The starting design was a 70-residue minibinder that lay against its target, the UPF0246 protein YaaA, mainly by way of its second helix. All structures and outcomes here were computed rather than measured, and experiments might disagree.

Target sequence: MLILISPAKTLDYQSPLATTRYTQPELLDHSQQLIQQARQLSAPQISRLMGISDKLADLNATRFHDWQPHFTPDNARQAILAFKGDVYTGLQAETFNDADFDFAQQHLRMLSGLYGVLRPLDLMQPYRLEMGIRLENPRGKDLYQFWGDIITDKLNEALEAQGRSGGGESGLRGIF

Starting design: LLEEGKIQIPPVDPEKEAKEIVEIAKSVDPELEIEVIKVGNYIFVIINLKGHAKVLRELFRKFREYELSR

Along that helix, binder residues A53, L56 and R57 met the target between D86 and D100, while the binder's F60 sat in a largely hydrophobic patch. Further along, the binder's F63 and E67 reached target M1. Salt bridges joined binder R57 and R64 to target D100, and binder E17 and E67 to target R164. Each mutant was made from, and compared with, the best design so far, called the template.

## Mutant 1: F60E

Binder F60, which contacted target L91, F96, D100, F103 and A104, was replaced by glutamate. The mutant was flagged as probably binding far more loosely than the template. No reliable bound arrangement emerged, likely because a negative charge had replaced an aromatic ring among nonpolar side chains and beside an aspartate.

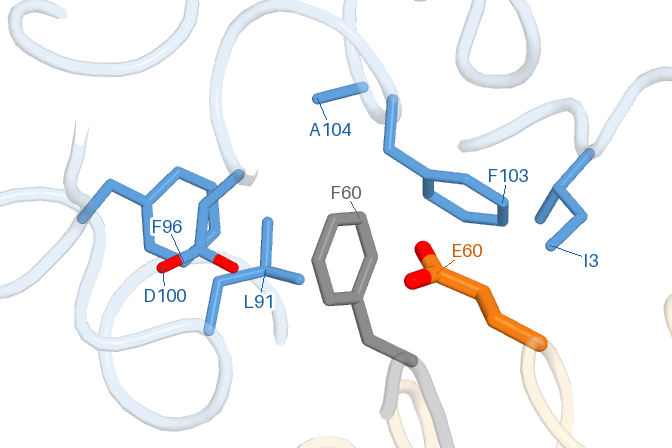
F60E among target L91, F96, D100 and F103, with the old side chain gray, the new one orange and target residues blue. Each close-up shows one of several predicted models, with close polar atoms joined by dashes; some don't hold up in repeat predictions, and the text doesn't count them.

## Mutant 2: L56R

In the second helix, arginine replaced binder L56, which rested against target V87 and L91. Predicted affinity was severely compromised. The binder could not be placed with confidence, suggesting that this nonpolar spot could not accommodate a long, charged side chain.

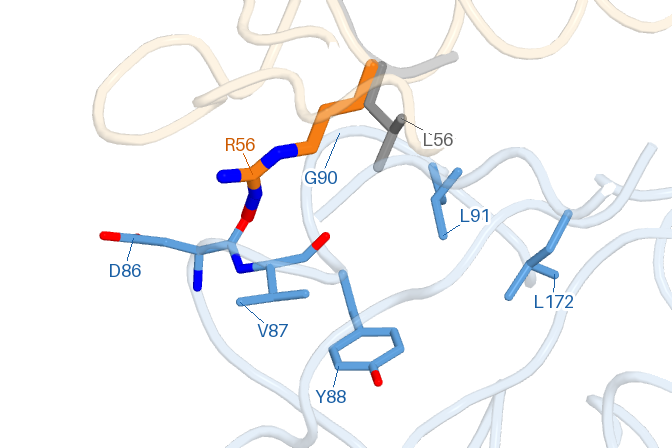
L56R beside target V87, G90 and L91.

## Mutant 3: E17S, L49R and F60Y

The binder was modified at E17, the first-helix salt-bridge partner of target R164; at loop residue L49, which grazed target F176; and at F60, in the hydrophobic patch. Its computed affinity fell steeply, and no dependable complex was obtained. Burying a tyrosine hydroxyl may have been costly, but none of these replacements was tested alone.

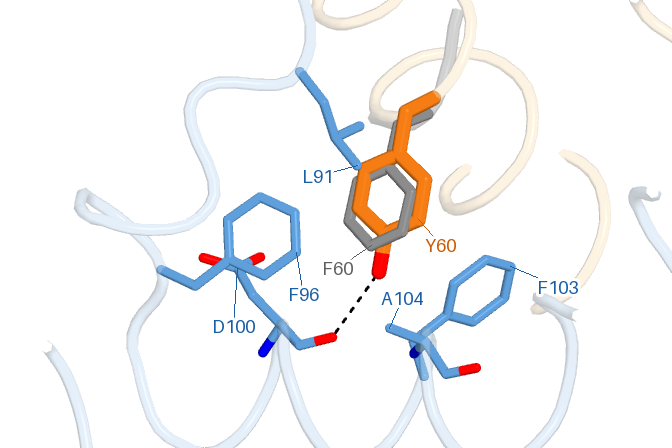
F60Y among target L91, F96, D100 and F103.

## Mutant 4: F60W

Tryptophan took the place of binder F60 among target L91, F96 and F103. In a word, the prediction was worse. The larger ring reached target I3 and L108, but the binder shifted, and its R57 lost the salt bridge to target D100 while gaining a hydrogen bond to the backbone of target L91. The extra bulk apparently disturbed the seating of the helix.

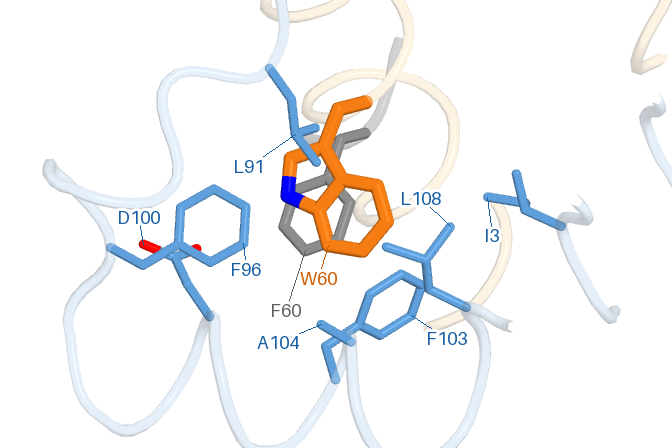
F60W with target I3, L91, F96, F103 and L108.

## Mutant 5: A53M

The change was to methionine at binder A53, a second-helix residue touching target D86. The modelled hold on the target loosened. Methionine additionally reached target V87, but binder R57 and F63 lost their packing against target L91 and I3, respectively, perhaps because the helix had little room here.

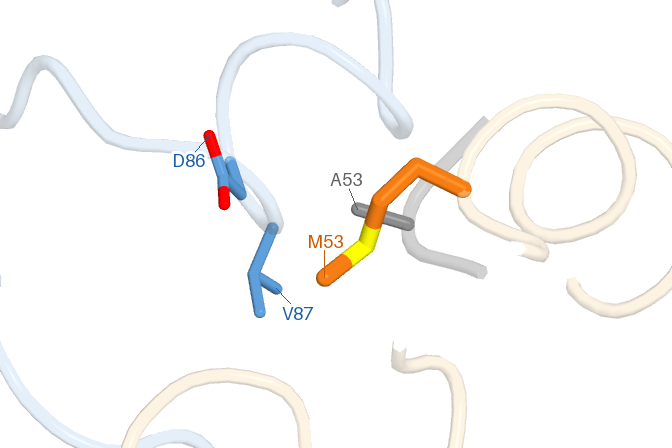
A53M beside target D86 and V87.

## Mutant 6: I47Y

Binder I47, in the third strand, only brushed target I175. Relative to the template, tyrosine here made the predicted interaction weaker. The ring merely skimmed target G174, I175 and F176, and the binder moved, so its bulk seemed to unsettle the fit without adding firm contact.

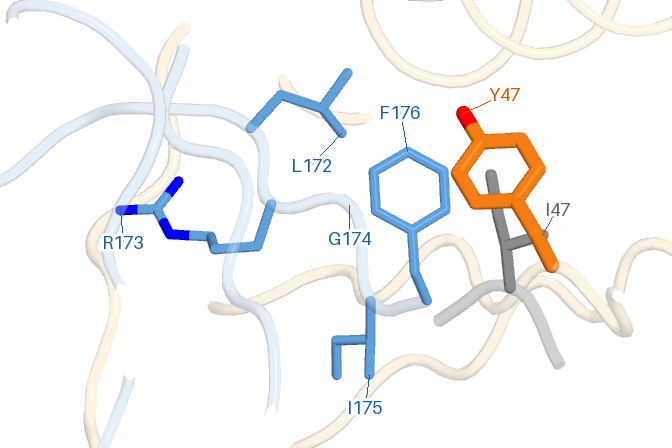
I47Y near target G174, I175 and F176.

## Mutant 7: L49M, A53L and R70H

These replacements affected binder L49, marginally in contact with target F176; A53, against target D86; and terminal R70, near the similarly charged target R164. The combination was flagged as probably looser than the template. Binder M49 and H70 found no lasting partner, L53 stayed on target D86, and binder R57 lost its backbone hydrogen bond to target G90. Crowding at position 53 would agree with A53M, although the contributions could not be separated.

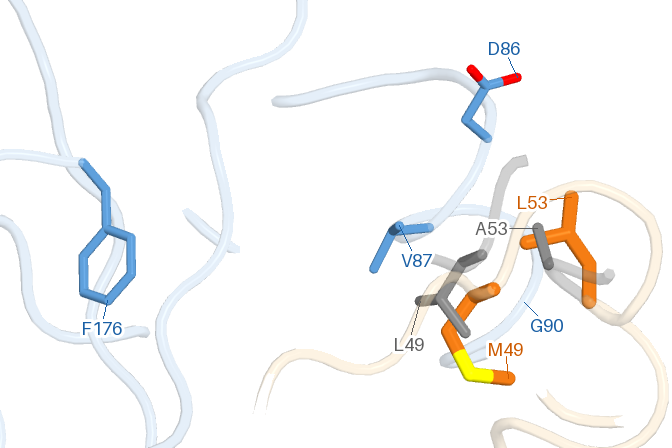
A53L and L49M with target D86, V87, G90 and F176.

## Mutant 8: E17L

Leucine replaced binder E17, the first-helix residue paired with target R164. Predicted affinity was essentially unaltered. The binder shifted, with leucine lying against target R173 and binder F63 leaving target M1. Either the salt bridge contributed little or the new contact offset its loss.

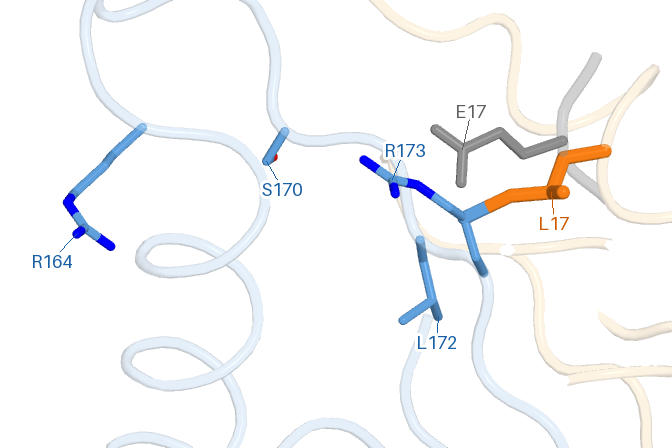
E17L with target R164 and R173.

## Mutant 9: R70D

The binder's last residue, R70, lay near the positive charge of target R164. With aspartate in its place, expected affinity fell. The aspartate formed no stable contact, and binder I21 parted from target M1. Reversing the charge thus produced no salt bridge, and the contacts offered little further explanation.

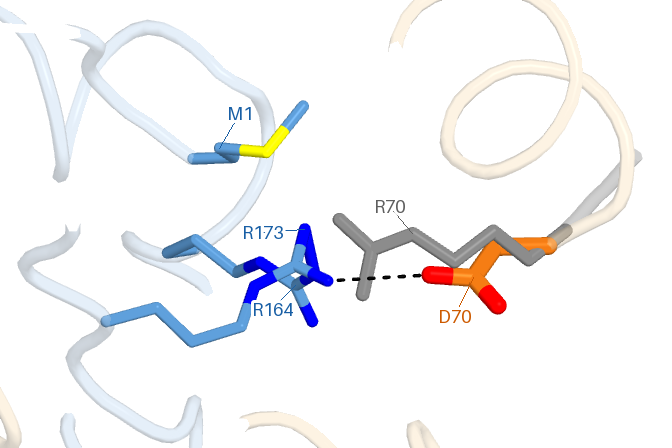
R70D with target M1, R164 and R173.

## Mutant 10: L56M

Methionine replaced binder L56, the helical residue against target V87 and L91. The prediction, in a word, was better, and this mutant became the template. Methionine kept those partners and added target G90, while binder Y42, F44 and F60 gained contact with target G171, L172 and L108, respectively. A flexible, uncharged chain probably followed this surface more closely than branched leucine.

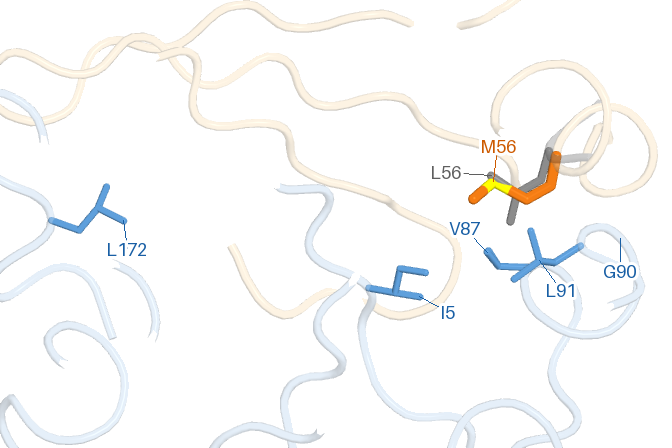
L56M beside target V87, G90 and L91.

## Mutant 11: L2K

The change was to lysine at the binder's L2, a loop residue lying on target L111 and F176. The computed hold was neither appreciably tighter nor looser, and the template was retained. Lysine only grazed target S6, suggesting that the leucine's contacts had contributed little.

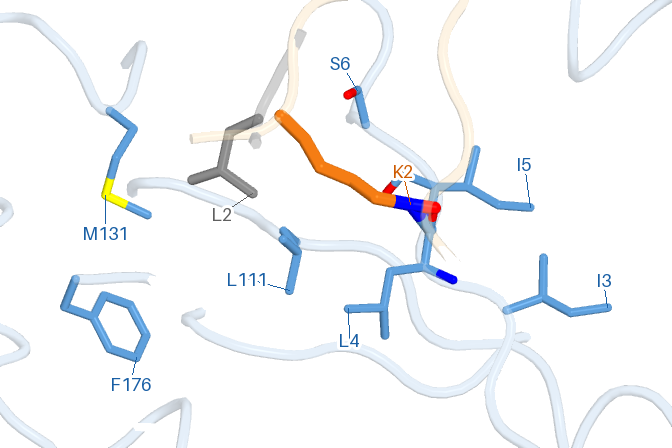
Binder L2K with target S6, L111 and F176.

## Mutant 12: F60A

Alanine replaced binder F60, whose patch on the target now included L108. Relative to the template, this made the predicted interaction far weaker. No trustworthy placement remained, presumably because a methyl group could not fill the space left by the ring.

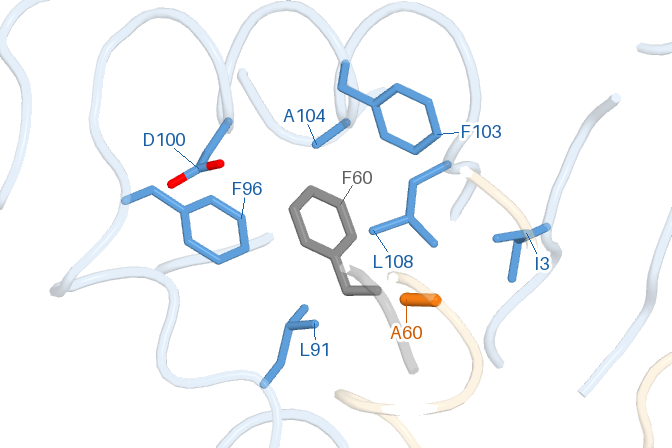
F60A among target L91, F96, F103 and L108.

## Mutant 13: P11V

Valine replaced binder P11, a first-strand residue with no persistent target contact. The mutant was flagged as probably far tighter and became the template. Valine had no steady partner either, though binder Y42 gained contact with target L159, and binder R70 with target R164. Removing proline restores a backbone NH and may have regularized the strand, but direct contacts did not explain the gain.

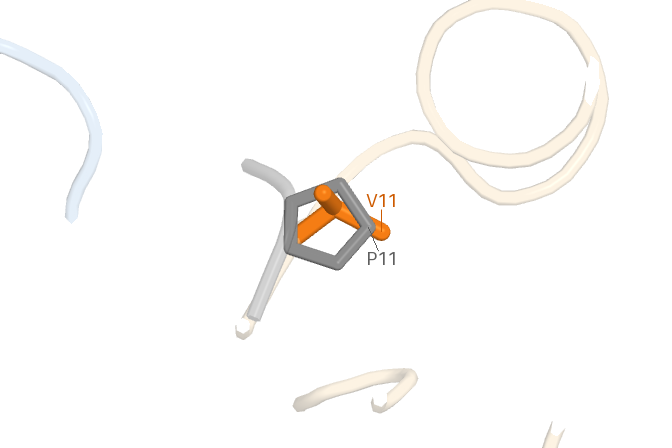
P11V, with no target residue near enough to be drawn.

## Mutant 14: G5Y

Tyrosine was introduced at binder G5, a loop residue in glancing contact with target V87. Predicted affinity was about unchanged, and glycine was kept. The ring lay against target D86, a charged neighbour that probably offered little hydrophobic burial.

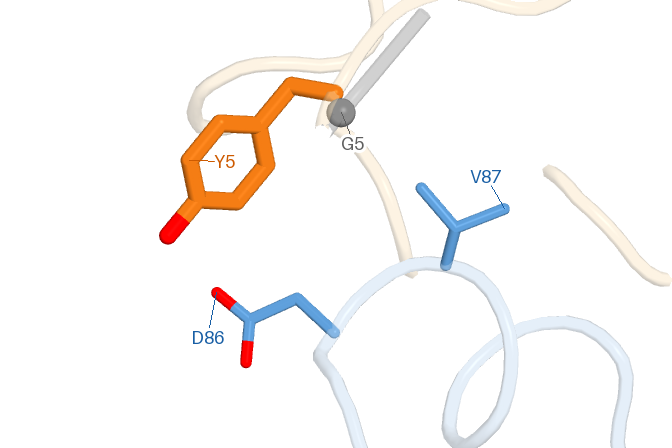
G5Y beside target D86 and V87.

## Mutant 15: F60S

The binder was modified by placing serine at F60, amid target L91, F96, F103 and L108, and its modelled affinity fell sharply. Serine scarcely reached target L91, from which binder R57 also withdrew. A small polar group likely left the hydrophobic patch unfilled.

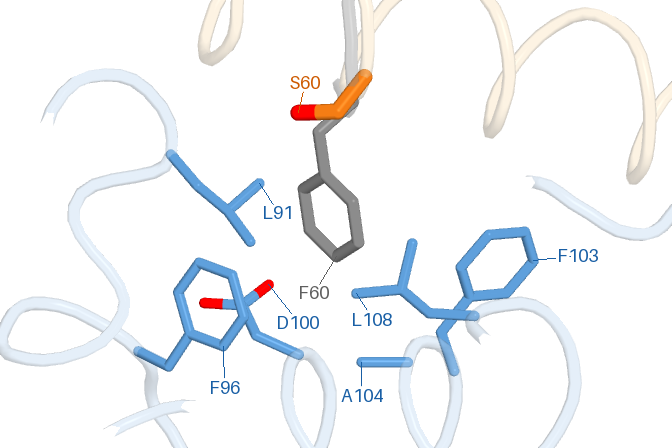
F60S among target L91, F96, F103 and L108.

## Mutant 16: P10F

Phenylalanine replaced binder P10, a first-strand residue touching target L2, L4 and L172. Put briefly, predicted binding was worse. The new residue made a backbone hydrogen bond with target L2 and contacted target L159 and L172, but binder Y42 lost target L159 and binder I9 lost target I3. The large ring may have displaced more than it contributed.

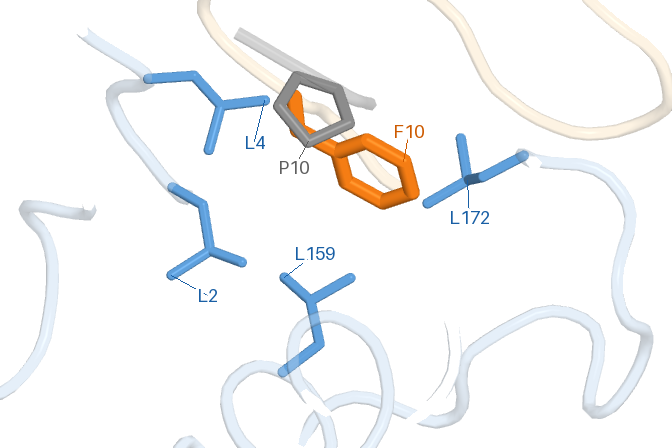
P10F with target L2, L4, L159 and L172.

## Mutant 17: P10V, D13V and V39D

The changes involved binder P10, against target L2, L4 and L172; D13, on the same strand without a steady partner; and second-strand V39, against target I175. The predicted hold tightened, and all three were carried forward. Binder V10 formed a backbone hydrogen bond with target L4, and binder V13 met target M1. Binder D39 lay against target L172, R173 and I175, hydrogen bonding to the R173 backbone. Valine suits strands and may have improved pairing without phenylalanine's bulk, but no single replacement could be credited.

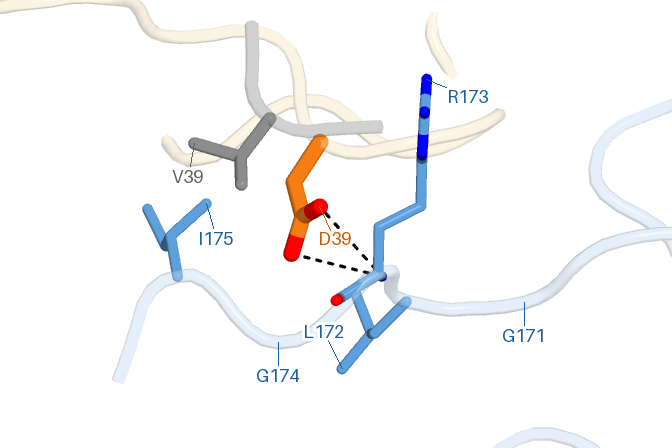
V39D beside target L172, R173 and I175.

## Mutant 18: Y66W

Tryptophan replaced binder Y66, which touched target M1 from late in the second helix. Relative to the template, the computed interaction was neither clearly stronger nor weaker, so tyrosine stayed. Tryptophan kept that contact and reached target R164, perhaps too peripherally to matter.

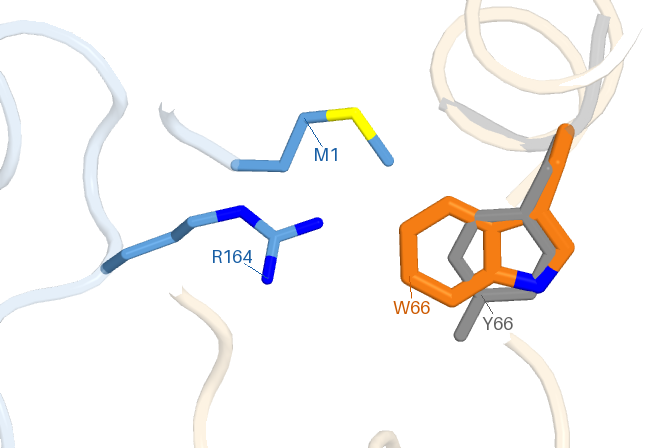
Y66W beside target M1 and R164.

## The final design and the target's preferences

The best design overall was mutant 17, which carried P10V, P11V, D13V, V39D and L56M and was predicted to bind far better than the start, with a confidently modelled interface.

Final design: LLEEGKIQIVVVVPEKEAKEIVEIAKSVDPELEIEVIKDGNYIFVIINLKGHAKVMRELFRKFREYELSR

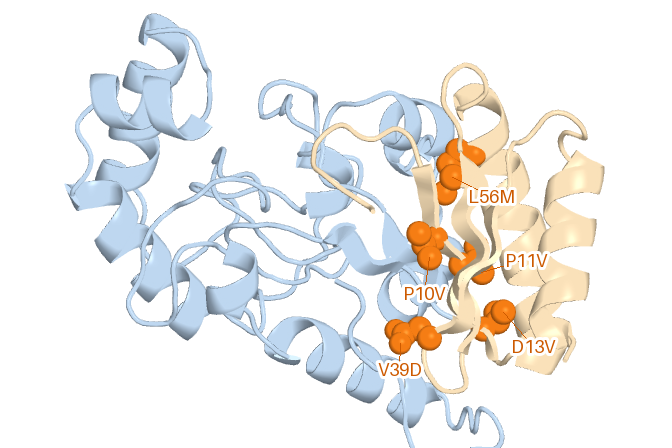
The final complex, with the target pale blue, the binder pale orange and side chains that differ from the start as orange spheres.

The predictions favored a helix anchored by phenylalanine at binder position 60, among target L91, F96, F103, A104 and L108. Small or charged replacements there were very costly, and the larger tryptophan also lost ground. Nearby, position 56 favored a flexible nonpolar chain, with methionine ahead of leucine and arginine far behind, while position 53 did best as alanine. Salt bridges from binder R57 to target D100 and from binder E67 to target R164 flanked this core, although neither binder residue was varied.

Beyond the helix, the predictions favored a first strand rich in valine rather than proline, paired through its backbone with target L2 and L4. The evidence was clearest at binder position 11, since valines at 10 and 13 and aspartate at 39 were supported only as a group. Binder positions 2, 5, 17 and 66 tolerated their single replacements without benefit. The features to avoid, according to the predictions, were charge at 56 or 60, added bulk at 53, large rings at 10 or 47, and aspartate at 70.